The target is a transglutaminase superfamily protein from an unclassified Isoptericola.

Target sequence: MSPRRQVGGLLRAARSGLVYLVAETGLRTVGLRRTAAVLGLRLGGAPGTTPRAAFDTARLTAGELRRLRIDRRVLRLRWVNGTCLRTALVLGHSLRSRDPQIVLGVRRDDGGHIRAHAWLRIDGTDLDPEGAAWLYREFEQAQTTGGSA

Starting minibinder: HSLHISKELAKIMEKFAKKFAKEFKKVLANIDDDFEDIFNKSDPFVKIFKDFDSETEGVDEDVDFVVQYYDGHLSVHFKTKNGSMTFTFPLPD

Predicted starting complex, target first:
Amino acid sequence: MSPRRQVGGLLRAARSGLVYLVAETGLRTVGLRRTAAVLGLRLGGAPGTTPRAAFDTARLTAGELRRLRIDRRVLRLRWVNGTCLRTALVLGHSLRSRDPQIVLGVRRDDGGHIRAHAWLRIDGTDLDPEGAAWLYREFEQAQTTGGSA
Amino acid sequence: HSLHISKELAKIMEKFAKKFAKEFKKVLANIDDDFEDIFNKSDPFVKIFKDFDSETEGVDEDVDFVVQYYDGHLSVHFKTKNGSMTFTFPLPD
Repeated sequence: MSPRRQVGGLLRAARSGLVYLVAETGLRTVGLRRTAAVLGLRLGGAPGTTPRAAFDTARLTAGELRRLRIDRRVLRLRWVNGTCLRTALVLGHSLRSRDPQIVLGVRRDDGGHIRAHAWLRIDGTDLDPEGAAWLYREFEQAQTTGGSA
Repeated sequence: HSLHISKELAKIMEKFAKKFAKEFKKVLANIDDDFEDIFNKSDPFVKIFKDFDSETEGVDEDVDFVVQYYDGHLSVHFKTKNGSMTFTFPLPD
């Protein structure tokens, strides 16, 4: 590997690490709403938008895909707390030009345990590296004419 | 289009949704490492889930739910074999 390539790879990883540190510090000090704003994300979606599908990653550039891969690699380091929330913040920052939003979900699994999850919504579609957002989307779509008082 | 949710069950669902929204607002600003644990171990939420389970046990239906927070709103979606219902709450400024 050439020195120039090695330096480029190191710089990209350092950037991902710095974004993680901002996310970690922000969550511990000012909470999710302000941390998301600092990183260029909105907490929540556009008004009236109901997600209908998973985000089509084919719409991402090769550079964006490389950035997300590096982000995911850094988030898997043993001293990095790569929860779904921190993952959404770091990946969302990398995609901030696409106006990503953080969505929070809470559900009960088959064993009665409460599961909580965070993922990204871009242009009304869900981007979730853990692949769990469809559980919430499927439930919501079943409510097409849900009753209300 | 909801098929049939009894008035009794709808009342239980609304009660749960209102309580959940009230408590969720309090924790939203401070969600951190224990995000999932808030709902499993925090006294307000544990009681909300316990009360819901107790009240729906009397209805004799399996009731599933999903909660989502987006765009300044909290949505609680319920599903049973007989129908579905959704409650949506704006969060105060």

All structures here are computed, so every effect on binding is a prediction rather than a measurement.

## Mutant 1: A29H, V66I, K79W

Q: In the starting binder, helical Ala29 grazes target residues 30–32, while strand residues Val66 and Lys79 rest on target Phe139, Val66 also on Tyr136. Which way do A29H, V66I and K79W move predicted binding?

A: Neither way, so the start remains the incumbent, the best design so far. His29 hydrogen-bonds to target Arg33, but Ile66 and Trp79 leave Phe139. Gain and loss may cancel.

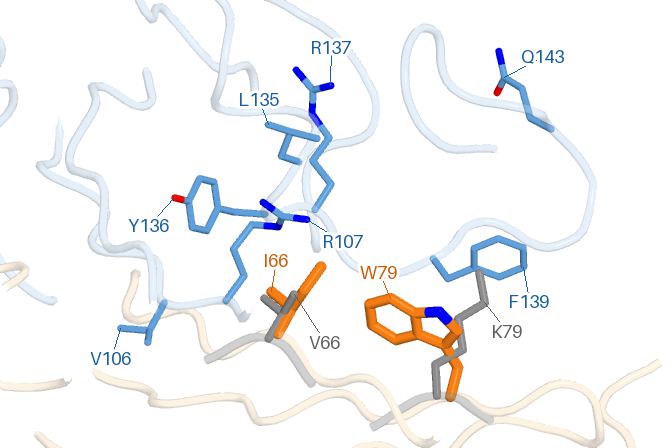
V66I and K79W near target Tyr136 and Phe139, with old side chains gray, new ones orange and target residues blue. Here and below, any dashes link polar atoms that lie close in one sampled model; the discussion ignores those that don't recur across predictions.

## Mutant 2: S2H, K79W

Q: Binder loop residue Ser2 has no lasting contact, and Lys79 lies against target Phe139. Do S2H and K79W raise, lower or preserve binding?

A: They are predicted to preserve it, and the incumbent stays. His2 remains free and Trp79 reaches target Phe139, though binder Asp64 and Val66 lose it. The larger ring apparently just trades contacts.

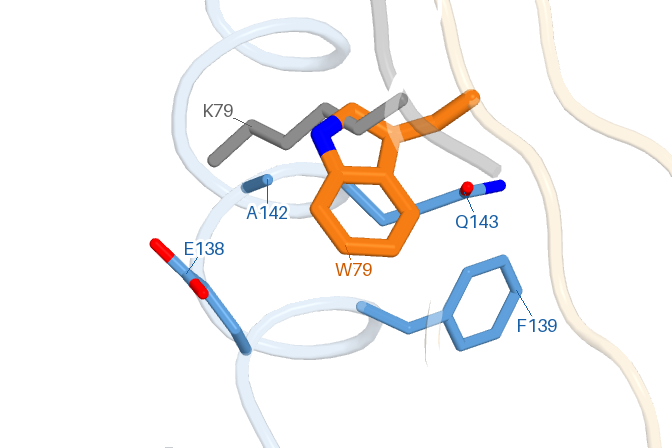
K79W beside target Phe139 and Gln143.

## Mutant 3: D32A, D33E

Q: In a binder loop, Asp32 brushes target Leu27, Leu85 and Arg86, while Asp33 salt-bridges target Arg28 and Arg86 and hydrogen-bonds to Asn81. How does the D32A, D33E mutant fare?

A: Far worse in the prediction, with no reliable placement on the target. Glutamate's extra length might upset those salt bridges near the repelling target Glu24, but either substitution could be responsible.

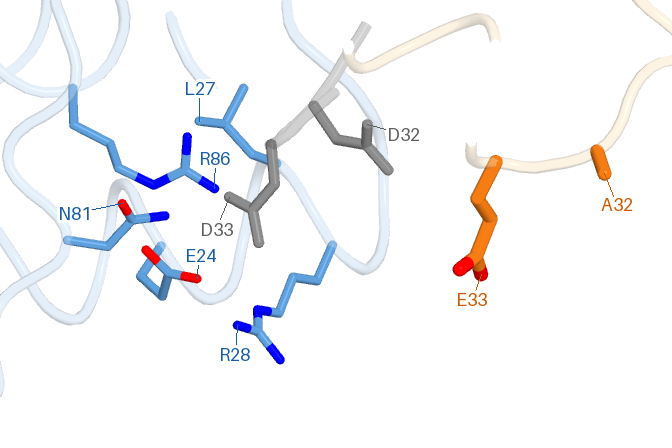
D32A and D33E overlaid on the earlier pose, near target Glu24, Arg28 and Arg86.

## Mutant 4: F49D, V67Y

Q: The binder's helical Phe49 leans on target Ile114, and its Val67 pairs backbones with target Val106. Does the F49D, V67Y mutant bind more tightly than the incumbent?

A: No, it is predicted to bind far less tightly, and no credible complex emerges. A charge beside nonpolar Ile114 may be costly, as may burying tyrosine's hydroxyl.

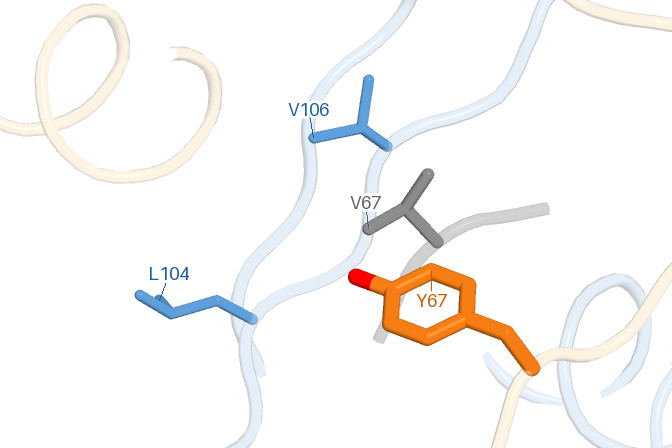
V67Y overlaid on the earlier pose, beside target Leu104 and Val106.

## Mutant 5: E36Y, T86H

Q: Glu36, in the binder's second helix, contacts target Arg115 and hydrogen-bonds to Ala116's backbone; binder strand residue Thr86 bonds to target Gln143. Do E36Y and T86H make a better or worse binder?

A: Neither; predicted binding stays comparable, and both are dropped. Tyr36 covers target Thr83, Cys84 and Ala116 and bonds to Cys84's backbone, while His86 only skims Gln143. One backbone bond seems to replace another.

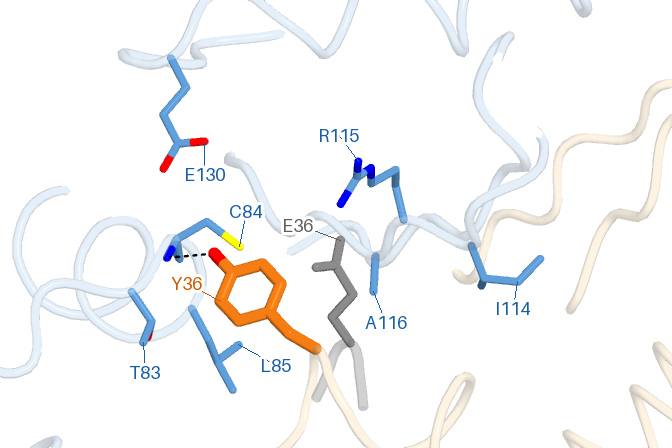
E36Y among target Thr83, Cys84, Arg115 and Ala116.

## Mutant 6: I31F, S84H

Q: Binder loop residue Ile31 lightly touches target Leu27, Leu32, Leu85 and Leu104; strand residue Ser84 hydrogen-bonds to target Gln143. In which direction do I31F and S84H shift binding?

A: No clear shift is predicted, and the incumbent stays. Phe31 settles on target Leu27 and Leu85, and His84 on Gln141. Lost hydrogen bonds to target Gln143 and Arg121 may offset the added packing.

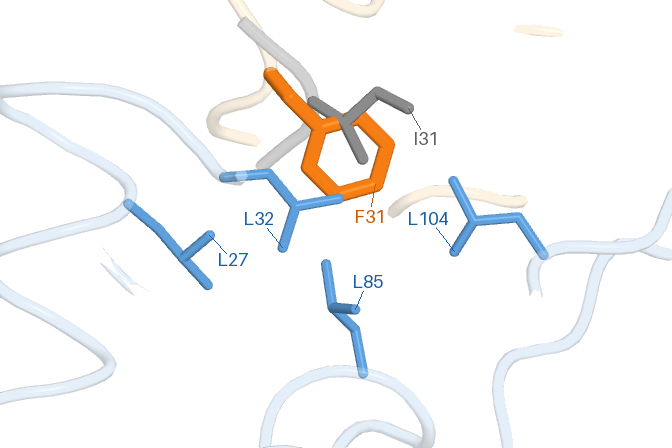
I31F near target Leu27, Leu32, Leu85 and Leu104.

## Mutant 7: F65Y, V67F, Y69F

Q: Along the binder's first strand, Phe65 touches target Arg108, Val67 pairs backbones with target Val106, and Tyr69 does so with target Leu104 while contacting Leu43. Do F65Y, V67F and Y69F raise, lower or preserve binding?

A: They preserve modelled binding, and none is kept. Tyr65 hydrogen-bonds to Arg108, Phe67 adds packing against Val106, and Phe69 retains its contacts. Backbone pairing survives, which probably explains the tolerance and suggests that bulk at 67 was not by itself mutant 4's problem.

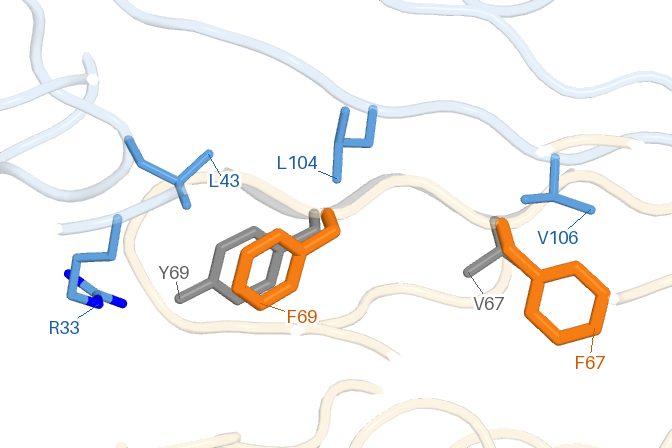
V67F and Y69F beside target Leu43, Leu104 and Val106.

## Mutant 8: H1Y, D32I

Q: The binder's terminal His1 grazes target Thr144, and its Asp32 sits loosely by target Leu27, Leu85 and Arg86. How does the H1Y, D32I mutant compare with the incumbent?

A: It is predicted to fare far worse, finding no dependable pose. Such faint contacts do not explain this, although two failures involving position 32 hint at a loop sensitive to side-chain shape.

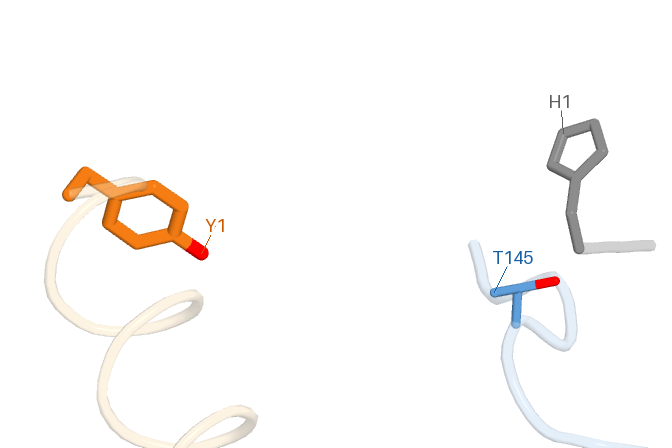
H1Y overlaid on the earlier pose, near target Thr145.

## Mutant 9: A29D, F65W

Q: Binder Ala29 scarcely reaches target residues 30–32, and Phe65 rests on target Arg108. Do A29D and F65W give tighter binding?

A: Yes, tighter by prediction, and this mutant becomes the incumbent. Asp29 forms a salt bridge with target Arg33, while Trp65 spreads over target Val106, Arg107 and Ile114. Charge pairing, broader packing or both could account for the gain.

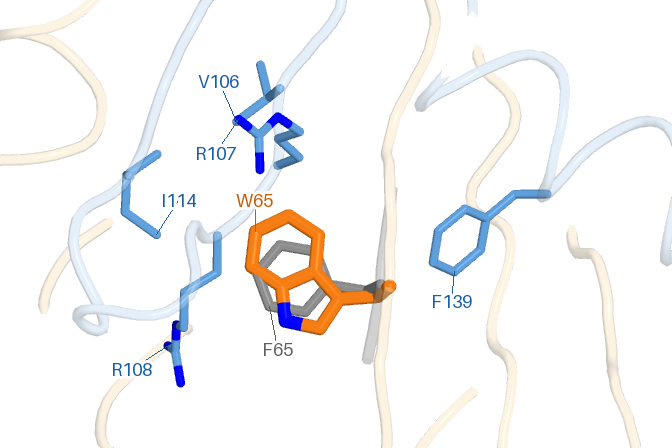
F65W among target Val106, Arg107, Arg108 and Ile114.

## Mutant 10: D29F, D71H

Q: Binder Asp29 now pairs with target Arg33, and loop residue Asp71 contacts target Ala46 and Pro47 and bonds to Gly48's backbone. Do D29F and D71H make a better or worse binder?

A: A worse one, as computed. Phe29 merely brushes target Gly31, and binder Asp33 loses its bridge to target Arg86. His71 still holds the target loop, bonding to Gly45, so the missing salt bridges are the likelier cause.

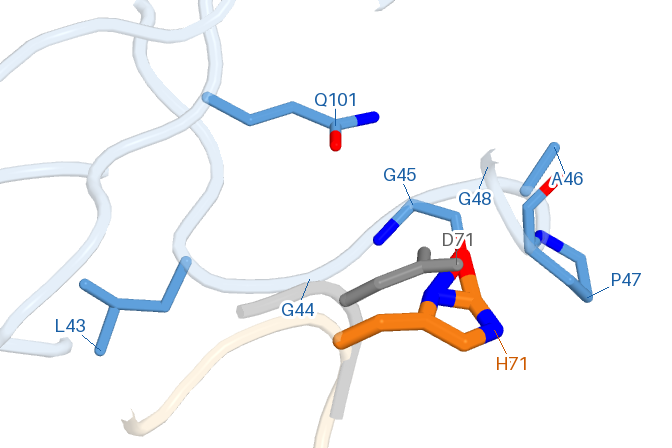
D71H against the target loop from Leu43 to Gly48.

## Mutant 11: P44D, W65F, H77N

Q: The binder's helical Pro44 has no steady partner, Trp65 covers target Val106, Arg107 and Ile114, and second-strand His77 meets target Phe139 and Glu140. Which way do P44D, W65F and H77N move binding?

A: Predicted binding holds level, and the incumbent stays. Asp44 is unengaged, Phe65 returns to target Arg108, and Asn77 touches target Glu138 and Phe139. Tryptophan may thus be dispensable, though a new hydrogen bond from binder Ser75 to Glu138 could mask its loss.

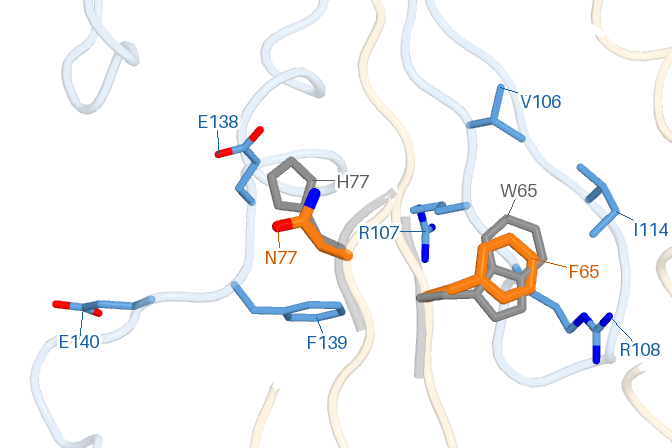
W65F and H77N with target Arg108, Ile114, Glu138 and Phe139.

## Mutant 12: I31P, Q68I

Q: Binder Ile31 now rests on target Leu32, while first-strand Gln68 touches target Tyr136 and hydrogen-bonds to Arg121 and Glu140. Do I31P and Q68I raise, lower or preserve binding?

A: They raise predicted binding, and both are carried forward. Pro31 meets target Thr29, and Ile68 lies on Tyr136 and Glu140 without those hydrogen bonds. Binder Asp71 gains bonds to the target backbone at Leu43 and Gly45, while Asp33 loses its links to target Asn81 and Arg86. Proline may stiffen the loop, and isoleucine suits strands; either could help.

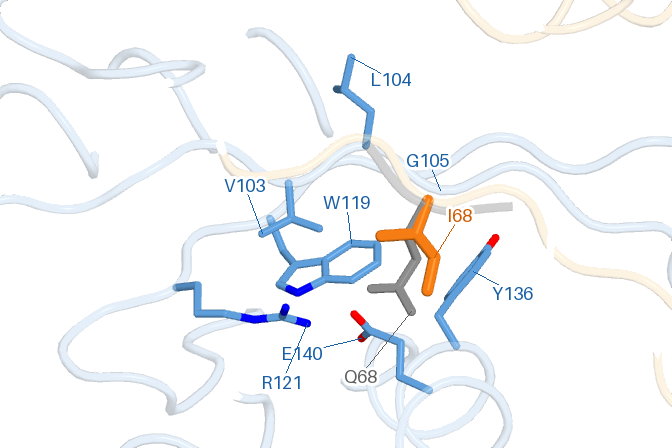
Q68I near target Arg121, Tyr136 and Glu140.

## Mutant 13: H1N, Y69F

Q: Binder His1 has no stable contact; Tyr69 sits against target Leu43 and Leu104, pairing backbones with the latter. Does the H1N, Y69F mutant bind more tightly?

A: No, about as tightly in the prediction, so neither is kept. Asn1 stays free and Phe69 keeps the same partners. As in mutant 7, the hydroxyl appears unnecessary between these leucines.

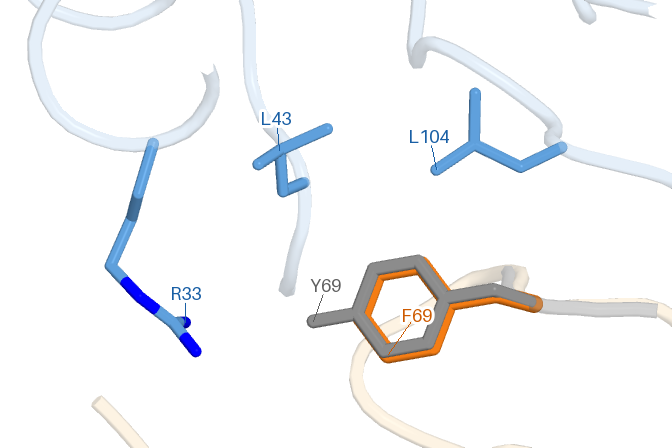
Y69F beside target Leu43 and Leu104.

## Mutant 14: F20I, L91R

Q: Phe20, in the binder's first helix, presses on target Val106, and loop residue Leu91 grazes target Arg33. Do F20I and L91R yield a better or worse binder?

A: A worse predicted binder. Neither new residue holds a target contact, and binder Val66 and Ile68 slip off target Tyr136. Isoleucine may be too short to reach Val106, and Arg91 might be repelled by Arg33.

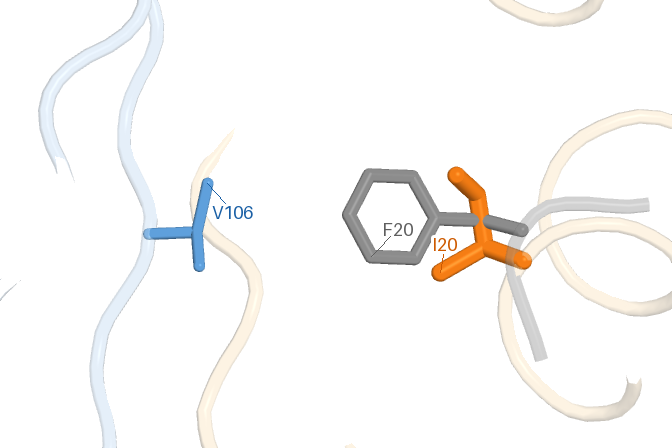
F20I near target Val106.

## Mutant 15: V67P, S84A

Q: Binder Val67 pairs backbones with target Val106, and Ser84 hydrogen-bonds to target Gln143. How does the V67P, S84A mutant fare?

A: Far worse by prediction, with no trustworthy bound arrangement. Proline lacks the amide hydrogen used in strand pairing and distorts strands, making it the main suspect, although alanine also removes a hydrogen-bonding group.

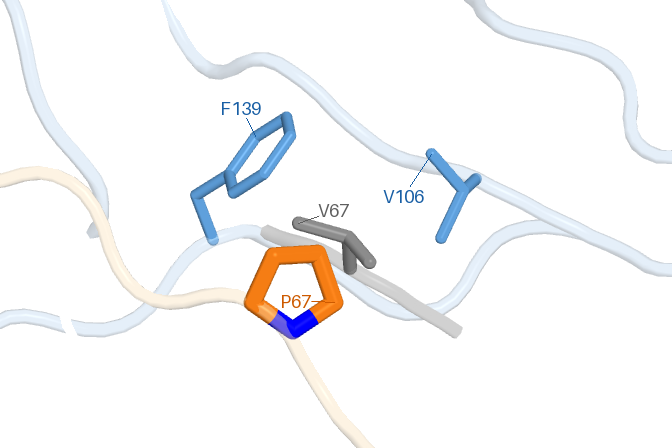
V67P overlaid on the earlier pose, with target Val106 and Phe139.

## Mutant 16: D32F, H77Y, M85L

Q: Binder Asp32 now shares a backbone hydrogen bond with target Leu27, His77 contacts target Phe139 and Glu140, and third-strand Met85 skims target Gln143. In which direction do D32F, H77Y and M85L move binding?

A: Upward: predicted binding improves, and all three are kept. Phe32 retains the backbone bond and nestles among target Leu27, Leu32 and Leu85. Tyr77 extends to Gln143, which binder Leu85 still only skims, and binder Glu36 gains a salt bridge to target Arg115. Covering the leucine patch plausibly helps, though no substitution is isolated. Alanine and isoleucine at 32 differ in shape and were tried with other companions, before Pro31 arrived.

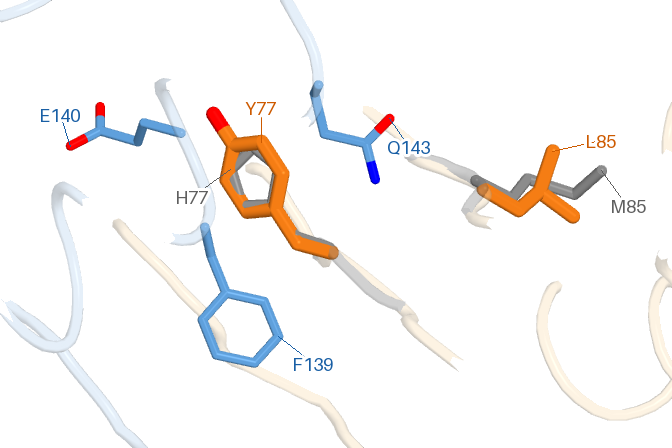
H77Y and M85L beside target Phe139, Glu140 and Gln143.

## What this target wants

Mutant 16 is the overall best, with predicted binding far better than the start. It carries A29D, I31P, D32F, F65W, Q68I, H77Y and M85L.

Final sequence: HSLHISKELAKIMEKFAKKFAKEFKKVLDNPFDDFEDIFNKSDPFVKIFKDFDSETEGVDEDVDWVVIYYDGHLSVYFKTKNGSLTFTFPLPD

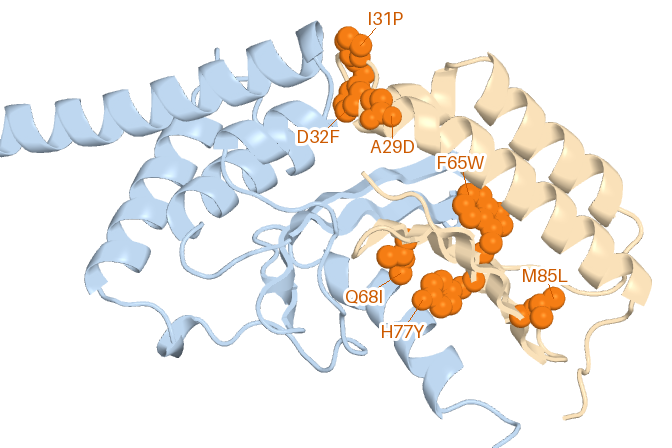
The final complex, with the target pale blue, the binder pale orange and side chains that differ from the start as orange spheres.

The predictions favor a binder strand whose positions 67 and 69 pair backbones with target Val106 and Leu104. Nonpolar side chains surround that pairing: aromatic rings at binder 20, 35, 39, 49, 65 and 69, and isoleucine at 68. The choice of ring at 65 and 69 looks flexible, and tyrosine at 77 suits the target's Phe139 to Gln143 stretch.

They also favor aspartates at binder 29 and 33, facing target Arg33, Arg28 and Arg86, with proline at 31 and phenylalanine at 32 bringing the loop against the target's leucine patch. These preferences come from combined substitutions, so individual contributions remain uncertain.

The predictions disfavor mutants that put proline in the pairing strand, replace the rings at 20 or 49 with shorter or charged residues, or give up the aspartates at 29 or 33. Tyrosine at 67 and alanine or isoleucine at 32 also call for caution.